The target is a bacterial DUF5615 domain-containing protein.

Target sequence: MRILADENIDAQLVLELRNLGEDVVFIAELNPGIKDQEVFDIASVEKRILLTSDKDFGEIVFRQKKITEGVILLRLSGLSISNKISKLLTLIKDHKPEIPHSFSVVTKNNIRIRRR

Starting antibody Fv, numbered sequentially along each chain: VH: QVQLVESGGGVVRPGRSLRLSCAASGFTFSSYAMNWVRQAPGKGLEWVAYINGDSKIIYYRDSVKGRFTISRDDSKNTLYLQMNSLRTEDTAVYYCARADLLFNENDDLSHVMDVWGLGTTVTVSS VL: DIVMTQSPLSLSVTPGEPASISCRSSQSLVNDYIVNFLDWYLQKPGHSPQLLIYLVSTRFSGVPDRFSGSGSGTEYTLKISRVEAEDVGVYYCMQNVDTSITFGQGTKLEIK

The predicted pose of the binder on its target:
């Protein structure tokens, strides 16, 4: 998958996705503090799925159809990094064909995938 | 338990400024987006502004853009509305409202205004 | 801005009887996931507004099941199956499909 990781995503999650062979652009490596419109432009031009842990940003993207390639929203606050990695890897390994053009929410207890 | 208390309202002439405050308690303020909503005397509700938890996403209604500034200080659990160049049509009760992210049974999600303050009155008259 | 138009603007209901409030939007409230972004709020006399229903038909926590919502696209309805004295106040529909939130003008419910 082609992924755009929001600047607030843990760098170790990005590393693990890259180790799985996913094509990840990480905003913290590219230009920290960029505006939302610039995030939307990068995702659109490069055909990337947004990976974010910001629930407010995730909701705005869902509501306003700003990212058409898909969104992964991580709601894993309070988990250890190893547990966050485990949840993200479960999503990728078990649900990869469903993620494109979908809105996916990963919580401690479940994975919710809303197709377009 | 969960509480929002507005303050800073008053009577001012057109063209003057006021700063409203909204003190939050009983929840982790920094985890929630916030809104200002106003209600003119005898009129309906009118949304004014939105700010997300980390202050990176801010929206205004068109009629207040450039005059009003929404902000927050998470160390003080306080939401602010700086109102400049006030007009008579800004006369209203101003509410702060907590935005919460809710899901329905189909895993659709939306922000809702689940907690509201009691309001503070702003009167702009010559 | 998306204009929200409520009908009726006022209604008077005998306790125990049903009530129905319509809300119409100037444009569709539907996103790409076929989700309709229409909420209902109640402002009781002398109180701040309170959330009743979100996403058309989902009751907020603590809202009695005599309240129900329906609709899609540009037309929505709030129903109260049996009006009680505590239901008096002004009902607002609200859209947040866009960055600019807008409310209907309100429907005042009174008891006969």
């Amino acid at each position: 998958m082609r992924i755009l990781a929001d600047e607030n995503i843990d760098a170790q999650l990005v590393l693990e996705l890259r180790n799985l062979g996913e094509d990840v652009v990480f905003i913290a490596e590219l230009n920290p503090g960029i505006k939302d419109q610039e995030v939307f432009d990068i995702a659109s031009v490069e055909k990337r799925i947004l990976l974010t842990s910001d629930k407010d940003f995730g909701e705005i993207v869902f509501r306003q159809k700003k990212i058409t390639e898909g969104v992964i929203l991580l709601r894993l606050s309070g988990l250890s990094i190893s547990n966050k990695i485990s949840k993200l890897l479960t999503l990728i390994k078990d649900h990869k064909p469903e993620i494109p053009h979908s809105f996916s929410v990963v919580t401690k207890n479940n994975i919710r995938i809303r197709r377009r | 338990q969960v509480q929002l208390v507005e303050s800073g309202g008053g009577v001012v002439r057109p063209g003057r400024s006021l700063r409203l405050s909204c003190a939050a308690s009983g929840f982790t303020f920094s985890s929630y987006a916030m809104n200002w909503v106003r209600q003119a005397p005898g009129k309906g509700l009118e949304w004014v502004a939105y700010i997300n938890g980390d202050s990176k996403i801010i929206y205004y209604r068109d009629s207040v853009k450039g005059r009003f500034t929404i902000s927050r200080d998470d160390s003080k659990n306080t939401l602010y509305l700086q109102m400049n160049s006030l007009r008579t049509e800004d006369t209203a009760v101003y509410y702060c409202a907590r935005a919460d992210l809710l899901f329905n049974e189909n895993d659709d999600l939306s922000h809702v205004m689940d907690v509201w303050g009691l309001g503070t009155t702003v009167t702009v008259s010559s | 801005d998306i204009v929200m138009t409520q009908s009726p603007l006022s209604l008077s209901v005998t306790p125990g009887e049903p009530a129905s409030i319509s809300c119409r939007s100037s444009q569709s409230l539907v996103n790409d996931y076929i989700v309709n972004f229409l909420d209902w709020y109640l402002q009781k006399p002398g109180h701040s507004p309170q959330l009743l229903i979100y996403l058309v038909s989902t009751r907020f926590s603590g809202v009695p099941d005599r309240f129900s919502g329906s609709g899609s696209g540009t037309e929505y309805t709030l129903k109260i199956s049996r009006v009680e004295a505590e239901d008096v106040g002004v009902y607002y529909c609200m859209q947040n499909v866009d960055t600019s939130i807008t409310f209907g003008q309100g429907t005042k419910l009174e008891i006969k």

All structures and effects on binding are computed estimates, untested by experiment.

The first design makes the edits light Y33H and N96E. In CDR-L1, Y33 lies against target F62, F103 and R114 through R116, with a backbone hydrogen bond to R114. In CDR-L3, N96 has a backbone hydrogen bond to target R63. Computed binding goes down sharply from the start. No reliable pose emerges, but histidine may cover this aromatic and arginine-rich patch less well than tyrosine.

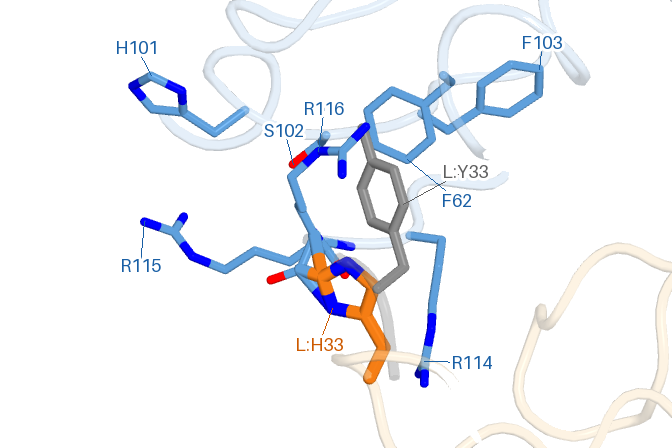
Light Y33H, with the old side chain gray, the new one orange and target residues, including F62, F103 and R114, blue. Dashes in these pictures mark polar contacts in a single prediction; a bond that most other predictions lack is treated as absent in the text.

The second design pairs heavy L101F in CDR-H3, where leucine touches target K55 and E59, with light Y33F, which removes the hydroxyl from the ring beside target F62 and F103. It scores below the start. The modelled complex is too uncertain to show which edit is responsible.

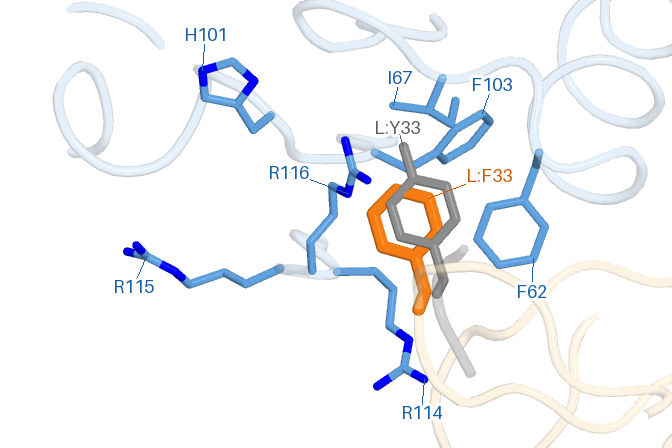
Light Y33F beside target F62, I67, F103 and R114.

Next come heavy Y59W and light N31Q and V35Y. Heavy Y59 rests on target I60, light N31 hydrogen-bonds to the backbone of target F62, and light V35 touches that same phenylalanine. The modelled interaction gets much weaker than the start's. All three side chains grow, so crowding is plausible, though there is no dependable pose to confirm it.

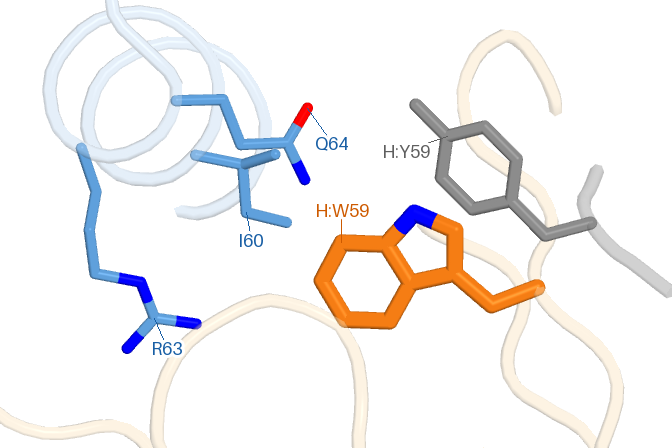
Heavy Y59W near target I60, R63 and Q64.

Heavy D107G and D108I replace two CDR-H3 aspartates that form salt bridges with target R112 and R114, respectively. The pair is predicted to diminish binding greatly, and the start remains the best design so far. The variant cannot be placed with confidence, but removing both negative charges probably leaves the loop poorly matched to these arginines.

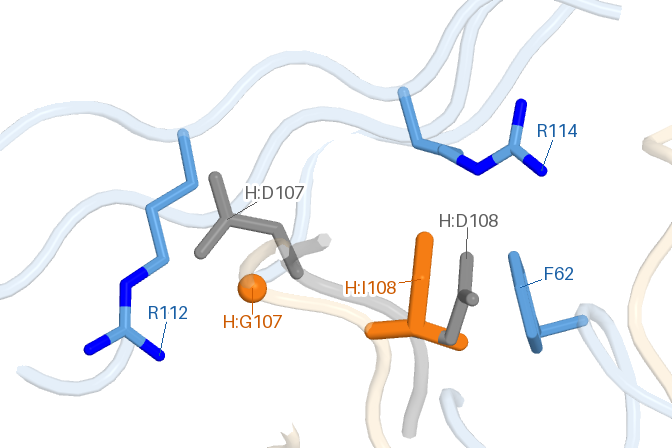
Heavy D107G and D108I, laid onto the earlier design's pose, with target F62, R112 and R114.

The fifth design combines heavy K56S in CDR-H2 with heavy L101F. The lysine forms a salt bridge with target E7, and the leucine contacts target K55 and E59. Computed binding goes up sharply, and both edits are carried forward.

In a shifted pose, heavy S56 touches target K35 and hydrogen-bonds to the backbone of Q37. Heavy F101 spreads over target K55, D56 and E59, with a backbone hydrogen bond to K55. Heavy D54 also escapes the like charge of target D54, although heavy D107 loses its salt bridge. The small serine and broad ring may together allow a closer fit, but their contributions cannot be separated.

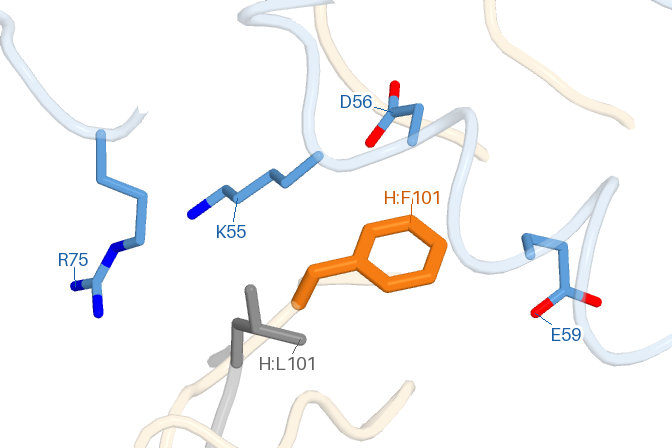
Heavy L101F with target K55, D56, E59 and R75.

On this new background, heavy F101R replaces the ring lying over target K55, D56 and E59, while light V97F enlarges a residue with no lasting target contact. The design scores far below the best design so far. Heavy R101 keeps those contacts and adds a salt bridge to target D56, and light F97 only grazes target R63. The contacts do not readily explain the loss.

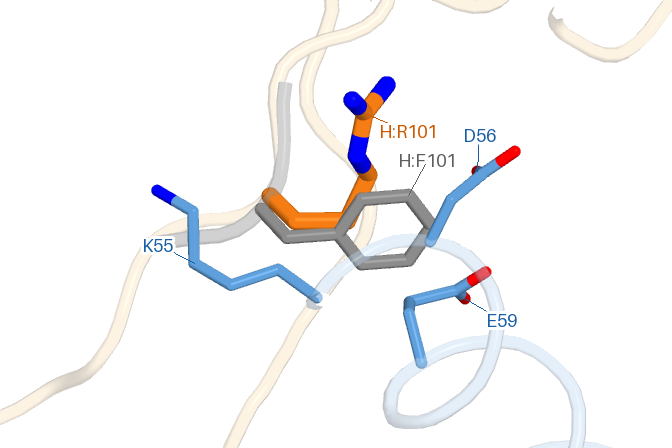
Heavy F101R beside target K55, D56 and E59.

Light D98E and T99S alter two CDR-L3 residues whose backbones hydrogen-bond to target R63, with the threonine also resting against it. The combination is computed to be unfavorable. Light E98 retains its bond, whereas S99 hardly reaches the arginine, suggesting that the threonine methyl group helps seat this loop.

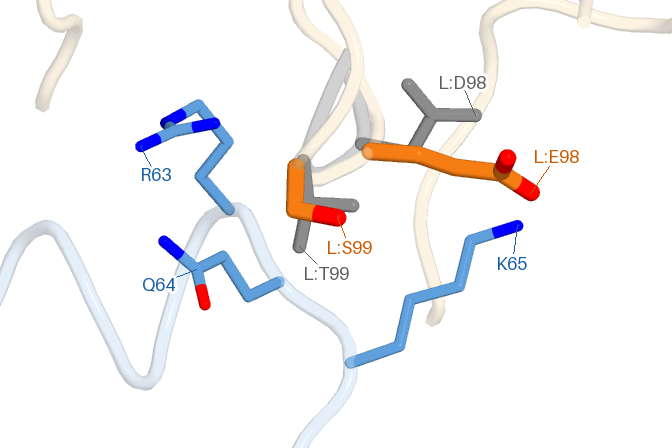
Light D98E and T99S near target R63, Q64 and K65.

The eighth design makes heavy D54R and L102F and light N31D. Heavy D54 hydrogen-bonds with target K35 and D36, despite sharing the latter's charge. Heavy L102 has no stable contact, and light N31 now only brushes target F62. The modelled interaction gets far weaker. Heavy R54 forms salt bridges with target D6, D36 and D54, while the other new residues make no steady contact. The pose shifts and heavy S56 loses its hold on target K35 and Q37, a rearrangement that may cost more than the charge pairs return.

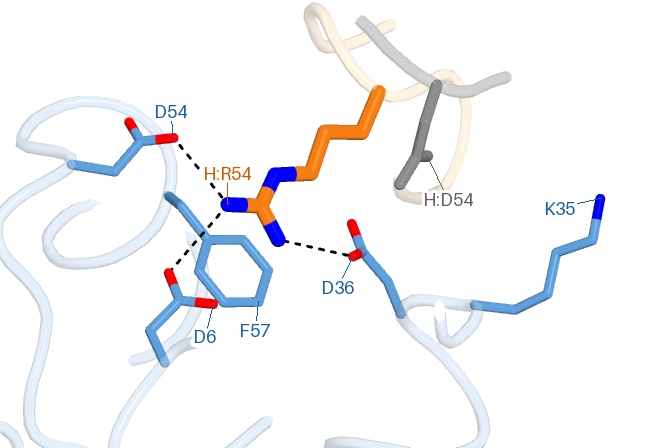
Heavy D54R among target D6, D36, D54 and F57.

Heavy G53R adds a side chain at a CDR-H2 position that currently makes no steady contact, and light V35M lengthens a residue touching target R114. Together they are predicted to boost binding, and both are kept. Heavy R53 forms salt bridges with target D36, D54 and D56, while light M35 reaches target F62 and F103 as well as R114. Either could help, since arginine complements the acidic cluster and flexible, nonpolar methionine suits the aromatic patch.

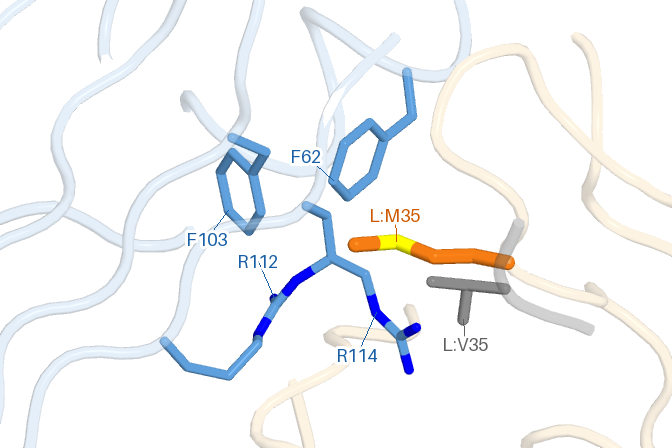
Light V35M with target F62, F103, R112 and R114.

Three CDR-H3 edits follow: heavy F101R, F103N and N106Q. Heavy F101 covers target K55, D56 and E59, heavy F103 lies against target K55, L73 and R75, and heavy N106 skims target R112 and R114. Computed binding goes down steeply. No trustworthy pose results, but trading two rings for polar side chains probably sacrifices packing against the target's leucine and the hydrocarbon stems of its charged residues.

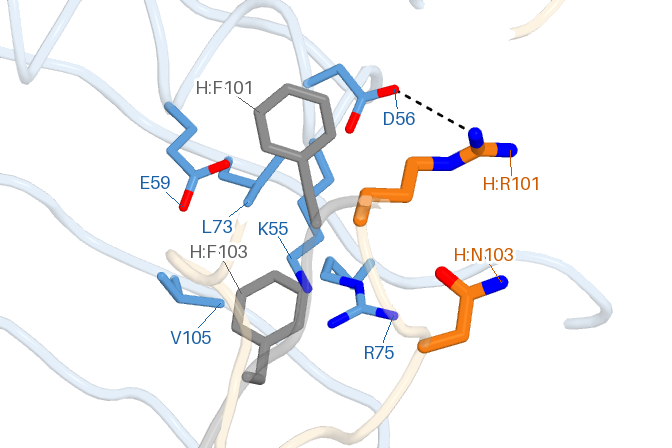
Heavy F101R and F103N near target K55, E59, L73 and R75.

Heavy F103I puts a branched nonpolar residue in place of the ring against target K55, L73 and R75. It comes with light F37Y, which adds a hydroxyl to a ring touching target F62. This design scores far below the best design so far. Heavy I103 holds only target R75, light Y37 scarcely meets target F62, and heavy F101 and D107 lose contacts too. Shape therefore seems to matter at one or both sites.

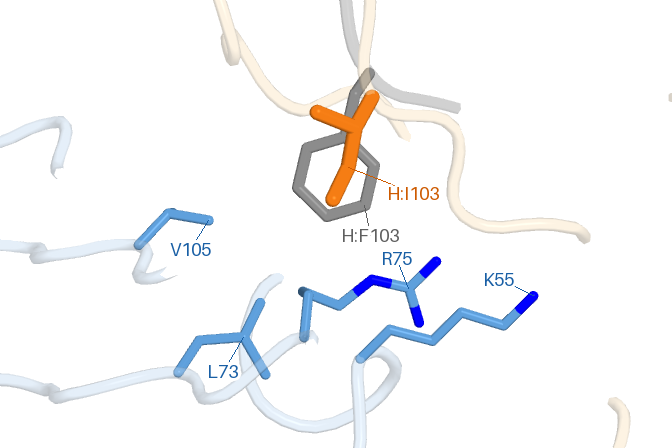
Heavy F103I beside target K55, L73, R75 and V105.

The twelfth design carries heavy H111L and light F37L and T99V. The histidine hydrogen-bonds to target R63, the phenylalanine touches target F62, and the threonine rests on target R63. Computed binding is essentially unchanged, and the edits are not kept. Heavy L111 and light V99 both lie against target R63, with V99 also reaching target Q64, while light L37 falls out of contact. New packing may offset what is lost.

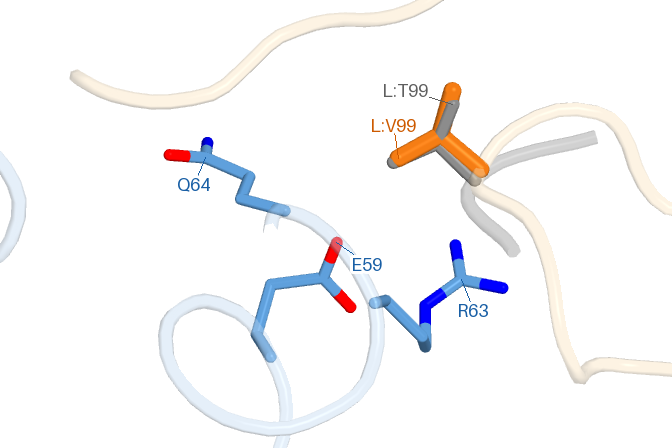
Light T99V near target E59, R63 and Q64.

Heavy L109V shortens a CDR-H3 residue that contacts target K55, F62 and F103. Alongside it are light I34G, at a position without steady contact, and light D98E, at one that now just grazes target R63. The modelled interaction gets stronger, and all three edits are carried forward. Heavy V109 touches only target F103 and light E98 remains peripheral, but light G34 gains a backbone hydrogen bond to target R114. Glycine's flexibility may let CDR-L1 settle closer, though its effect is not isolated.

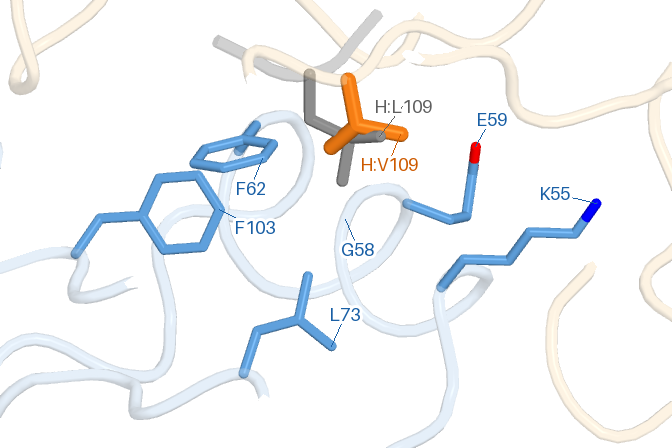
Heavy L109V with target K55, F62, L73 and F103.

Heavy S56Q and light N31W each introduce a larger side chain. The serine touches target K35 and bonds to the backbone of Q37, while the asparagine lightly contacts target F62. The pair is computed to be highly unfavorable. Light W31 meets target Q64 in a shifted pose, heavy Q56 makes little contact, and heavy R53 loses its salt bridges to target D36 and D54. Added bulk at either site may dislodge CDR-H2.

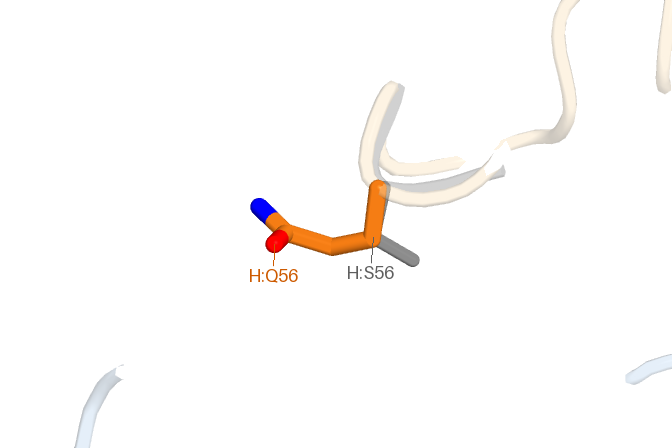
Heavy S56Q, with the old binder laid onto the new pose and no target residue close enough to draw.

In the fifteenth design, heavy N106G alters a residue whose backbone hydrogen-bonds to target R112, and light N31R replaces the asparagine at the edge of target F62. Computed binding goes down. Heavy G106 loses the bond, light R31 sits near the positive target K65, and light G34 and M35 let go of target R114. Charge repulsion and a looser CDR-H3 are both plausible causes.

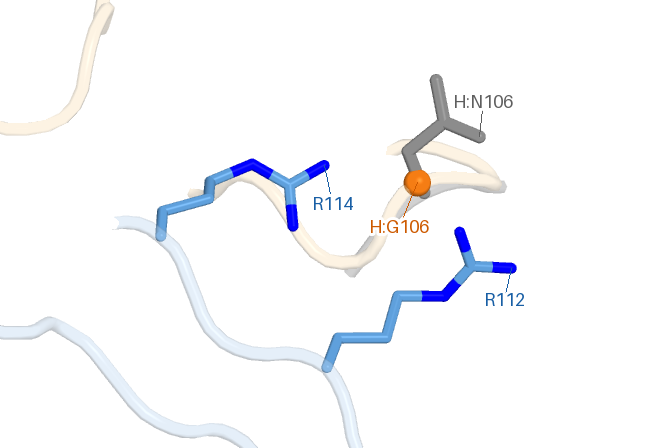
Heavy N106G beside target R112 and R114.

Heavy I57Y and F101E change the isoleucine against target Q37 and I60 and the ring over target K55, D56 and E59. These edits are predicted to diminish binding. Heavy Y57 keeps its neighbors and adds target F40. Heavy E101 still touches target K55 and bonds to the backbone of G58, but leaves D56 and E59, whose negative charges probably suit glutamate poorly.

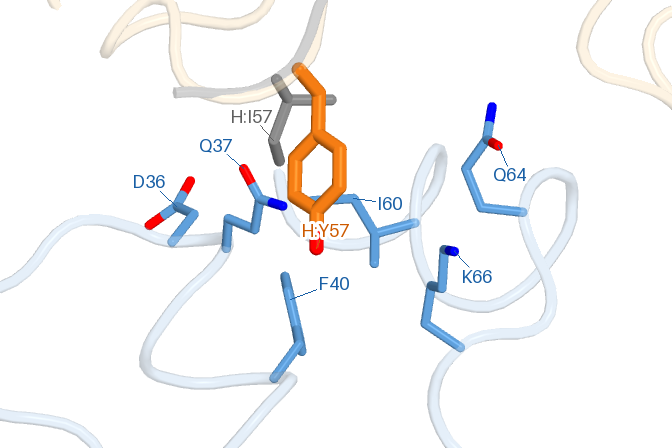
Heavy I57Y near target Q37, F40 and I60.

Another design combines heavy R53K and I57Q with light N31L. The arginine bridges target D36, D54 and D56, the isoleucine contacts target Q37 and I60, and the asparagine brushes target F62. It scores below the best design so far. Heavy Q57 adds a hydrogen bond to target Q37 and light L31 settles against target F62, but heavy K53 misses target D36, and light G34 and M35 lose target R114. Lysine's single amino group may span the acidic cluster less well than arginine's broad guanidinium.

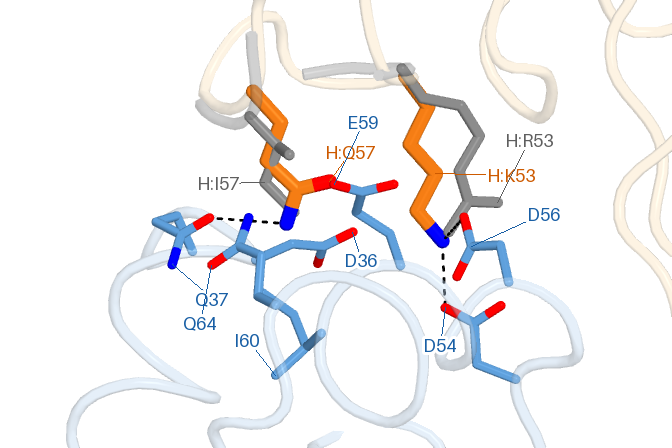
Heavy I57Q and R53K with target D36, Q37, D54, D56 and I60.

The best design overall is the thirteenth, which carries heavy G53R, K56S, L101F and L109V and light I34G, V35M and D98E. It scores far above the start, and its interface is predicted with confidence.

Final sequence: VH: QVQLVESGGGVVRPGRSLRLSCAASGFTFSSYAMNWVRQAPGKGLEWVAYINRDSSIIYYRDSVKGRFTISRDDSKNTLYLQMNSLRTEDTAVYYCARADFLFNENDDVSHVMDVWGLGTTVTVSS VL: DIVMTQSPLSLSVTPGEPASISCRSSQSLVNDYGMNFLDWYLQKPGHSPQLLIYLVSTRFSGVPDRFSGSGSGTEYTLKISRVEAEDVGVYYCMQNVETSITFGQGTKLEIK

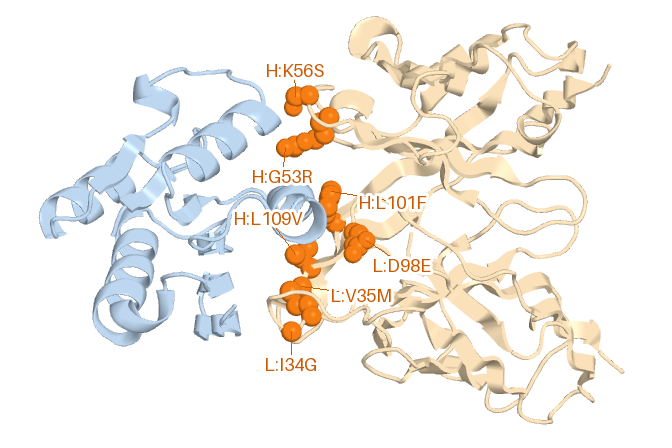
The whole final complex, with the target pale blue, the binder pale orange and side chains that differ from the start as orange spheres.

The predictions favor a binder that matches the target's charged patches and sets rings against its nonpolar surfaces, although each preference is inferred from edits made in groups. In CDR-H2, they favor arginine at heavy 53 facing target D36, D54 and D56, with aspartate at heavy 54 and a small serine at heavy 56 bonding along target K35 to Q37. In CDR-H3, they favor phenylalanines at heavy 101 and 103 around target K55, and aspartates at heavy 107 and 108 opposite target R75, R112 and R114. The target patch of F62, F103 and R114 is best served by tyrosine, glycine and methionine at light 33 to 35.

The models argue against replacing the rings at heavy 101, heavy 103 and light 33, removing the paired aspartates at heavy 107 and 108, or enlarging heavy 54 and 56. Every design that replaces light N31 also scores lower, despite that residue's slight contact in the final complex. Added salt bridges alone do not ensure stronger predicted binding, and they appear most useful when the surrounding packing and backbone hydrogen bonds survive.